# Interface mutations in a nanobody designed against RPUSD3

The target is human mitochondrial mRNA pseudouridine synthase RPUSD3.

Target sequence: LGVRPVPEDAGFGTEARHQRQPRGSCQRSGPLGDQPFAGLLPKNLSREELVDALRAAVVDRKGPLVTLNKPQGLPVTGKPGELTLFSVLPELSQSLGLREQELQVVRASGKESSGLVLLSSCPQTASRLQKYFTHARRAQRPTATYCAVTDGIPAASEGKIQAALKLEHIDGVNLTVPVKAPSRKDILEGVKKTLSHFRVVATGSGCALVQLQPLTVFSSQLQVHMVLQLCPVLGDHMYSARVGTVLGQRFLLPAENNKPQRQVLDEALLRRLHLTPSQAAQLPLHLHLHRLLLPGTRARDTPVELLAPLPPYFSRTLQCLGLRLQ

Starting nanobody, numbered sequentially along its chain: EVQLVESGGGLVKPGGSLRLSCAASGFTFSNYAAAWFRQAPGKEREFVSAISWRGSTYYADSVKGRFTISRDNAKNSLYLQMNSLRAEDTAVYYCAATPGYEDFYSSHEYDYWGQGTLVTVSS

Predicted complex (target, then binder):
Amino acid sequence: LGVRPVPEDAGFGTEARHQRQPRGSCQRSGPLGDQPFAGLLPKNLSREELVDALRAAVVDRKGPLVTLNKPQGLPVTGKPGELTLFSVLPELSQSLGLREQELQVVRASGKESSGLVLLSSCPQTASRLQKYFTHARRAQRPTATYCAVTDGIPAASEGKIQAALKLEHIDGVNLTVPVKAPSRKDILEGVKKTLSHFRVVATGSGCALVQLQPLTVFSSQLQVHMVLQLCPVLGDHMYSARVGTVLGQRFLLPAENNKPQRQVLDEALLRRLHLTPSQAAQLPLHLHLHRLLLPGTRARDTPVELLAPLPPYFSRTLQCLGLRLQ
Amino acid sequence: EVQLVESGGGLVKPGGSLRLSCAASGFTFSNYAAAWFRQAPGKEREFVSAISWRGSTYYADSVKGRFTISRDNAKNSLYLQMNSLRAEDTAVYYCAATPGYEDFYSSHEYDYWGQGTLVTVSS
């Protein structure tokens, strides 16, 4: 994965020039052990195996910066004792030939997503980049671009999604819940206004390849933003049940009455993906932090671009649906 | 208005202990994640410890095993028990809070900040 300069105010990036993609098909994998979800972490991974997987996931090293392509489902943070990216940073640092106490997380894809993680062995560099990302978000200048496959096609080809969001604990699960017309009191009680930009890159088979650029930070905001567009992210087993269908029309169901459940895909989509309903219930989340813009090394340098390749299961889905990332 | 006010800083010898407190007001503290950050003279602000709204705790490697974060939602208060203090722990310690987070270790994710309390560890 290469790094190249880009203009400082590039929005969705220059690689997304084409909206039209031919429809395609996919074949079942080879004769031994069909795995439509290749590239996932094993469930019972040891600490040493996680460090090895993360070392193999390094996509770039420049100066103090180490860039990973994080596998889907690996938490960045968690409870003490839990196996997470944060918890194994000392071992990863040692494995990469660095001092253990130098690696810090600068920016990471969310817990359930895959894609770019930016680490630094230099605290000063980490601090400067964190300030850069914060300033960019406050200026509504996106630096992160996610790719998602959605079940459904947004009505507009691009736009902004604004939503007031709140964390709720429901039936033992922490969930992100939209709040309609939040008051000042709601804000003080923990409601936060969120914003993302989206652009549809390609459509096919009732699905879309969507680029998403968050301008705020909140748990699961991109998944909930797409639910609010009635186009849940493929593999969203937390929030997709909030979209209902009556007489062919989609609508929002109350978040408080619609607990997480395995996403249900229609039969035509299952056929195009070559999935049984049982396999579809195991779909990984198709949300991938694909691109980050960083400031140049010096003030006069143009911004640099980091890219993380799509995971194999994501690429397979695109092939099955005839979608192409530009 | 929203306020976070730190207290409990002071001068202590290496190996000693201090307990920092942070009083929260003007918002529903129990719905917020909270954290301690510190800034030594001439250095960048760095993460020390965080506690989620549900009580999960996180620590920087440099303080793990020596510092304990806790919260008392009935008193709208955050605490940091600091044991086995070292000279390198000398810093201004800041209390911070946010209603939502993905990266608790990053100072830019916190919406509210206190003014800080100075901890000096010296012989």

All structures and outcomes described here are computational predictions, judged at the interface rather than measured.

## CDR2 and CDR3 side chains

The first trial combines Arg54Ser in CDR2 with Tyr105Phe in CDR3. Arg54 hydrogen-bonds to target His169, and Tyr105 rests against target Thr77, Phe86 and Val105. Together the mutations leave predicted binding about as it is, and the starting design remains the baseline. Ser54 has no lasting contact, while Phe105 keeps the tyrosine's neighbours, suggesting that neither the His169 bond nor the tyrosine hydroxyl is essential in this pose.

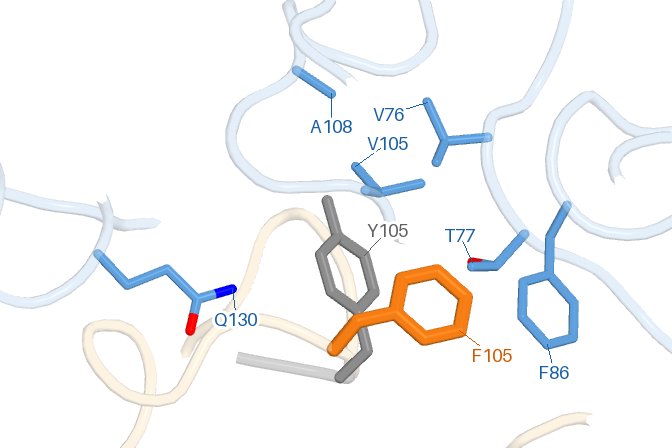
Tyr105Phe, with the old side chain in gray, the new one in orange and target residues, including Thr77, Phe86 and Val105, in blue. In every panel, a dashed line is a polar contact in that particular model; the text follows the consensus of the predictions, so the two can differ.

The second trial pairs Arg54Ser, again removing the partner of target His169, with Tyr110Phe at a CDR3 position lacking stable target contact. The pair raises predicted affinity and enters the baseline. Ser54 grazes target Asn174, and Phe110 still has no partner. Elsewhere, binder Gly100 gains a backbone hydrogen bond with target Ser219, and binder Phe104 meets target Val105. Removing the hydroxyl at 110 may help indirectly, through the shape of CDR3, although this trial does not isolate it.

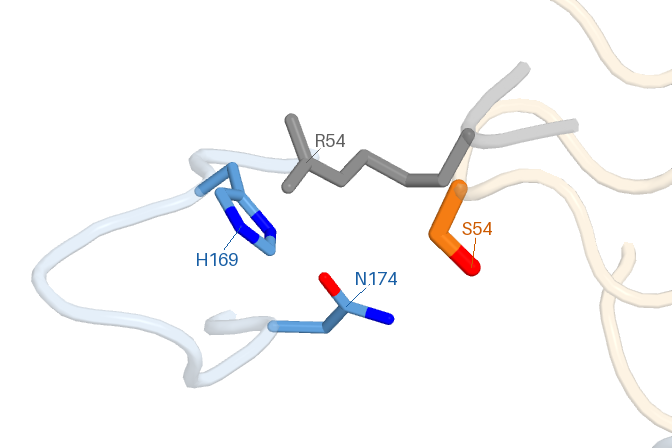
Arg54Ser beside target His169 and Asn174.

The third trial makes Ser56Thr, where the CDR2 serine lies against target Gly78, and Phe110Tyr, which restores the hydroxyl. For this pair, the model expects binding to fall sharply, and the baseline stands. The nanobody can no longer be placed reliably, so no contacts can show whether the branched threonine or the tyrosine is responsible.

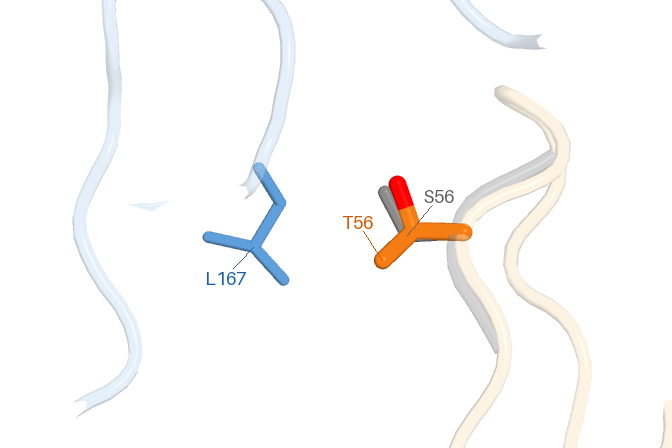
Ser56Thr with target Leu167, the old binder superimposed on the new pose.

The fourth trial combines Phe110Tyr with Glu109Asp in CDR3. Glu109 forms a hydrogen bond with target Thr134 and a salt bridge with target Arg137, both helical residues. The mutations slightly weaken predicted binding and are set aside. Asp109 keeps the salt bridge but loses the hydrogen bond, plausibly because it is one methylene shorter, though Tyr110 may share the cost.

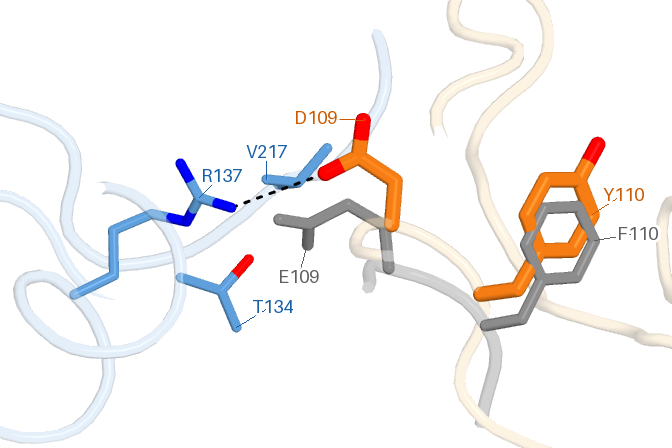
Glu109Asp and Phe110Tyr with target Thr134, Arg137 and Val217.

The fifth trial pairs Phe110Tyr with Glu102Asp, shortening a CDR3 side chain that brushes target Thr77, Leu167 and Ser219. The effect is a large drop in computed affinity, so neither is kept. Asp102 loses the faint Leu167 contact, and binder Tyr105 replaces Phe104 against target Val105. These small changes do not explain so large a loss.

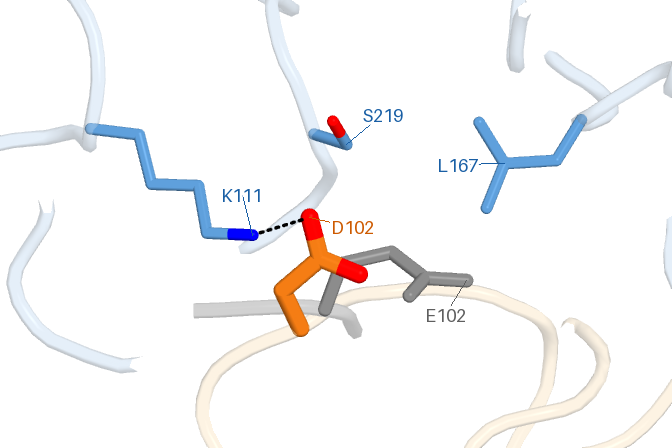
Glu102Asp among target Lys111, Leu167 and Ser219.

## The framework edge and the length of CDR3

The sixth trial introduces Asp61Lys in the framework and Ser106Glu in CDR3. Asp61 sits near the like-charged target Glu102, and Ser106 touches target Gln130. The model expects binding to rise, and this design becomes the baseline. In a shifted pose, Lys61 lies against target Glu102, while Glu106 forms a salt bridge with target Arg107 and a hydrogen bond from its backbone to target Arg137. Binder Thr57 gains a backbone bond with target Gly78, and binder Tyr59 and Lys64 settle against target Phe86. Better charge complementarity at both sites is a likely reason, but their contributions cannot be separated.

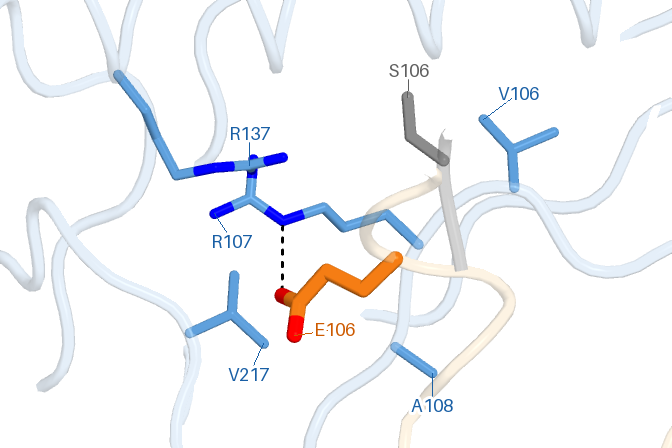
Ser106Glu near target Arg107, Arg137 and Val217, the old binder superimposed on the new pose.

The seventh trial joins Phe110Tyr to Asp103Glu, at a CDR3 residue that only skims target Gly110. These mutations probably weaken predicted binding, and the baseline is retained. Glu103 sits more firmly against that glycine, but binder Thr57 loses its backbone bond with target Gly78, and binder Tyr58 and Tyr59 leave target Phe86. A local gain may therefore come at the expense of CDR2's fit.

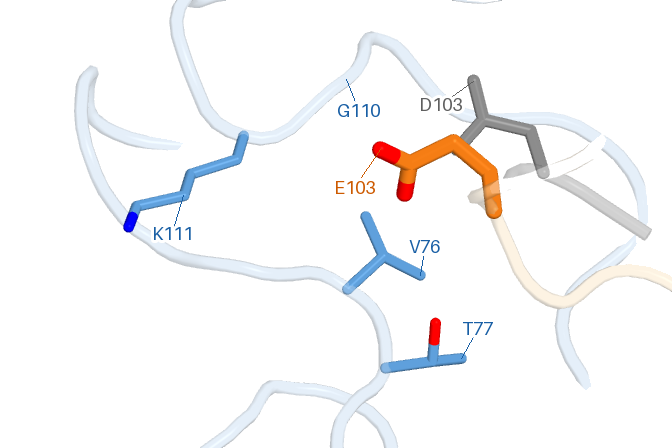
Asp103Glu with target Val76, Thr77, Gly110 and Lys111.

The eighth trial makes Glu106Asp, His108Phe and Phe110Tyr, all in CDR3. Glu106 engages target Arg107 and Arg137, whereas His108 has only a glancing contact with target Gln130. The combination greatly lowers predicted affinity and is not adopted. The pose moves, leaving Asp106 against Gln130 with no salt bridge and Phe108 along target Gln130, Lys131 and Thr134. Losing the arginine contacts plausibly matters, but this trial alone cannot assign the movement to any one mutation.

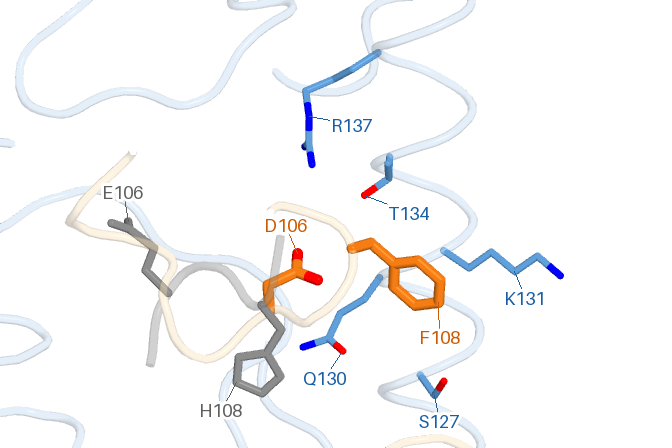
Glu106Asp and His108Phe with target Gln130, Lys131, Thr134 and Arg137, the old binder superimposed on the new pose.

The ninth trial combines Phe110Tyr with Thr98Glu, near the start of CDR3, where the threonine hydrogen-bonds to target Lys192. Binding is expected to fall slightly, so the baseline stays. Glu98 scarcely engages the lysine, and binder Asp111 loses its salt bridge to it. The added acid may disturb an existing pairing without replacing it, although Tyr110 again confounds the comparison.

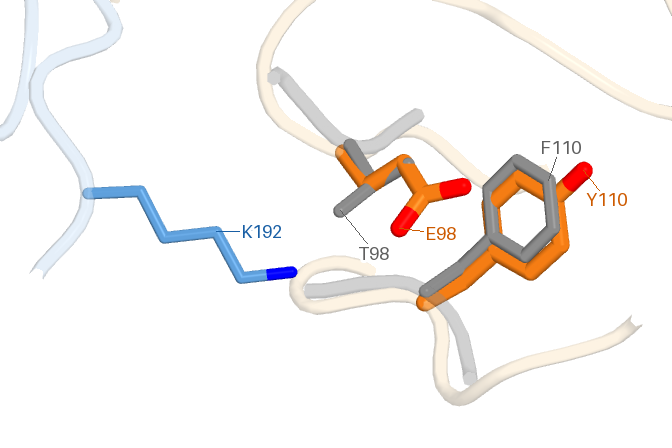
Thr98Glu and Phe110Tyr with target Lys192.

The tenth trial makes Tyr58His, Glu106Asp and Phe110Tyr. In CDR2, Tyr58 lies against target Thr77 and Phe86, while Glu106 pairs with target Arg107. The mutations greatly weaken predicted binding, and none is carried forward. The pose shifts: His58 bonds to the backbone of target Gly78, Asp106 rests on target Gln130, and binder Tyr59 leaves Phe86. The loss of both aromatic packing and the salt bridge may account for the result.

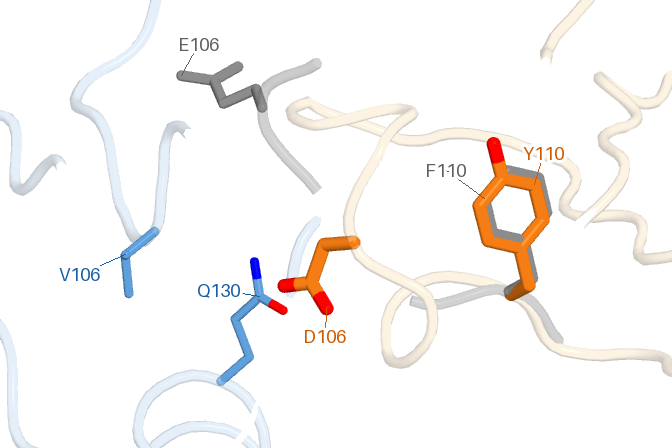
Glu106Asp and Phe110Tyr with target Val106 and Gln130, the old binder superimposed on the new pose.

## Contacts across the three loops

The eleventh trial tests Asn31His alone, at a CDR1 residue that hydrogen-bonds to the backbone of target Glu189. The mutation keeps modelled affinity about the same, and the baseline is unchanged. His31 makes the same bond, suggesting that either polar side chain can serve here.

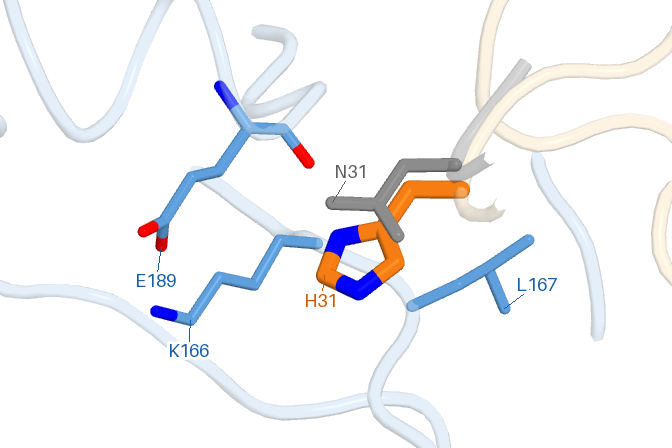
Asn31His near target Lys166, Leu167 and Glu189.

The twelfth trial makes Glu106Asp and His108Phe, replacing the partner of target Arg107 and the histidine that brushes target Gln130. For this pair, the model expects binding to rise, and both enter the baseline. Asp106 forms salt bridges with target Arg107 and Arg137 and touches target Val217, while Phe108 has no persistent contact. The shorter acid appears to suit the arginines in this pose, though Phe108 may contribute indirectly. This design differs from that of the eighth trial only at binder position 110, which isolates a strong predicted preference for phenylalanine over tyrosine in this setting. Since neither holds a target contact, the effect presumably works through loop conformation.

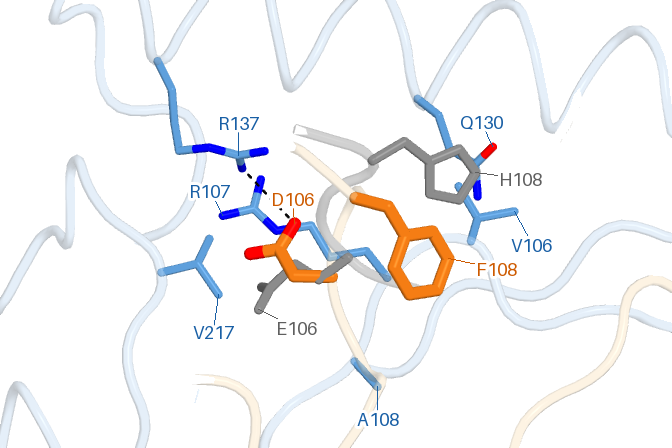
Glu106Asp and His108Phe with target Arg107, Gln130, Arg137 and Val217.

The thirteenth trial applies Glu102Asp alone, with binder Glu102 now hydrogen-bonded to target Asn174. The mutation slightly weakens predicted binding and is dropped. Asp102 loses that bond and instead bonds through its backbone to target Ser219. Binder Tyr101 also loses its packing with target Val217, as do binder Asp103 and Tyr105 with target Val76. Glutamate's extra reach may help to position this stretch of CDR3.

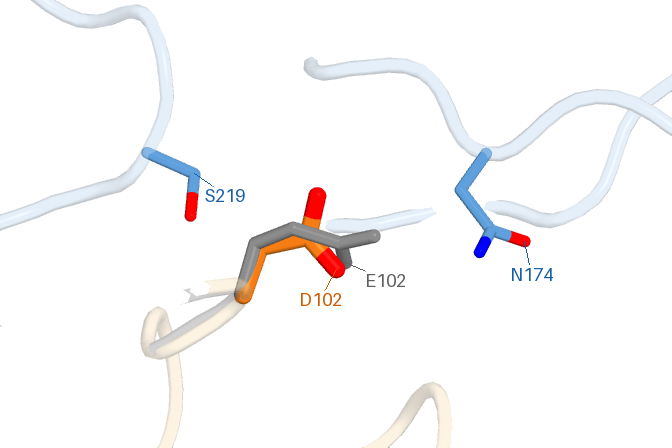
Glu102Asp with target Asn174 and Ser219.

The fourteenth trial combines Ser54Glu and Phe108His. Ser54 lightly contacts target Lys79 and Asn174, and Phe108 has no regular partner. The pair lowers predicted affinity, leaving the baseline in place. Glu54 hydrogen-bonds to Asn174, and His108 lies along target Gln130, Lys131 and Thr134. However, the pose shifts, separating binder Ser56 and Thr57 from target Gly78 and breaking the salt bridge between binder Glu44 and target Lys131. The new contacts apparently fail to compensate.

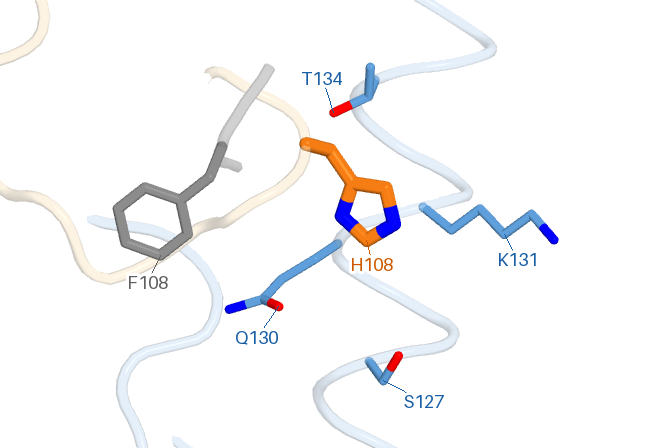
Phe108His with target Gln130, Lys131 and Thr134, the old binder superimposed on the new pose.

## The interface as a whole

The best design comes from the twelfth trial and is predicted to bind far better than the start. It carries Arg54Ser, Asp61Lys, Ser106Asp, His108Phe and Tyr110Phe.

Final sequence: EVQLVESGGGLVKPGGSLRLSCAASGFTFSNYAAAWFRQAPGKEREFVSAISWSGSTYYAKSVKGRFTISRDNAKNSLYLQMNSLRAEDTAVYYCAATPGYEDFYDSFEFDYWGQGTLVTVSS

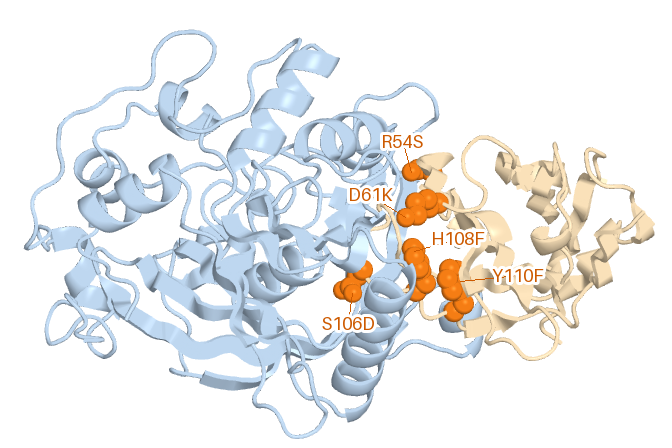
The final complex, with the target in pale blue, the binder in pale orange and side chains that differ from the start as orange spheres.

The predictions favor a binder that complements the target's charges. This means an acid at 106 facing target Arg107 and Arg137, best as aspartate alongside Phe108 and Phe110, and a lysine at 61 near target Glu102. They also favor keeping binder Glu102 for target Asn174 and, less certainly, binder Thr98, Asp103 and Glu109. A small serine suffices at 54, and position 31 accepts asparagine or histidine.

Aromatic residues carry much of the remaining modelled interface. Binder Tyr58 and Tyr59 cover target Phe86, and binder Tyr105 lies against target Val76 and Ala108 to Gly110. Binder Phe27 and Tyr32 meet target Leu188, and binder Trp53 meets target Leu167, although no trial varies these three.

The predictions argue against tyrosine at 110, even though that position has no stable target contact, and against changes that pull CDR2 from target Gly78 and Phe86 or residue 106 from the arginines. Extra packing between residue 108 and the target helix does not appear to repay those losses.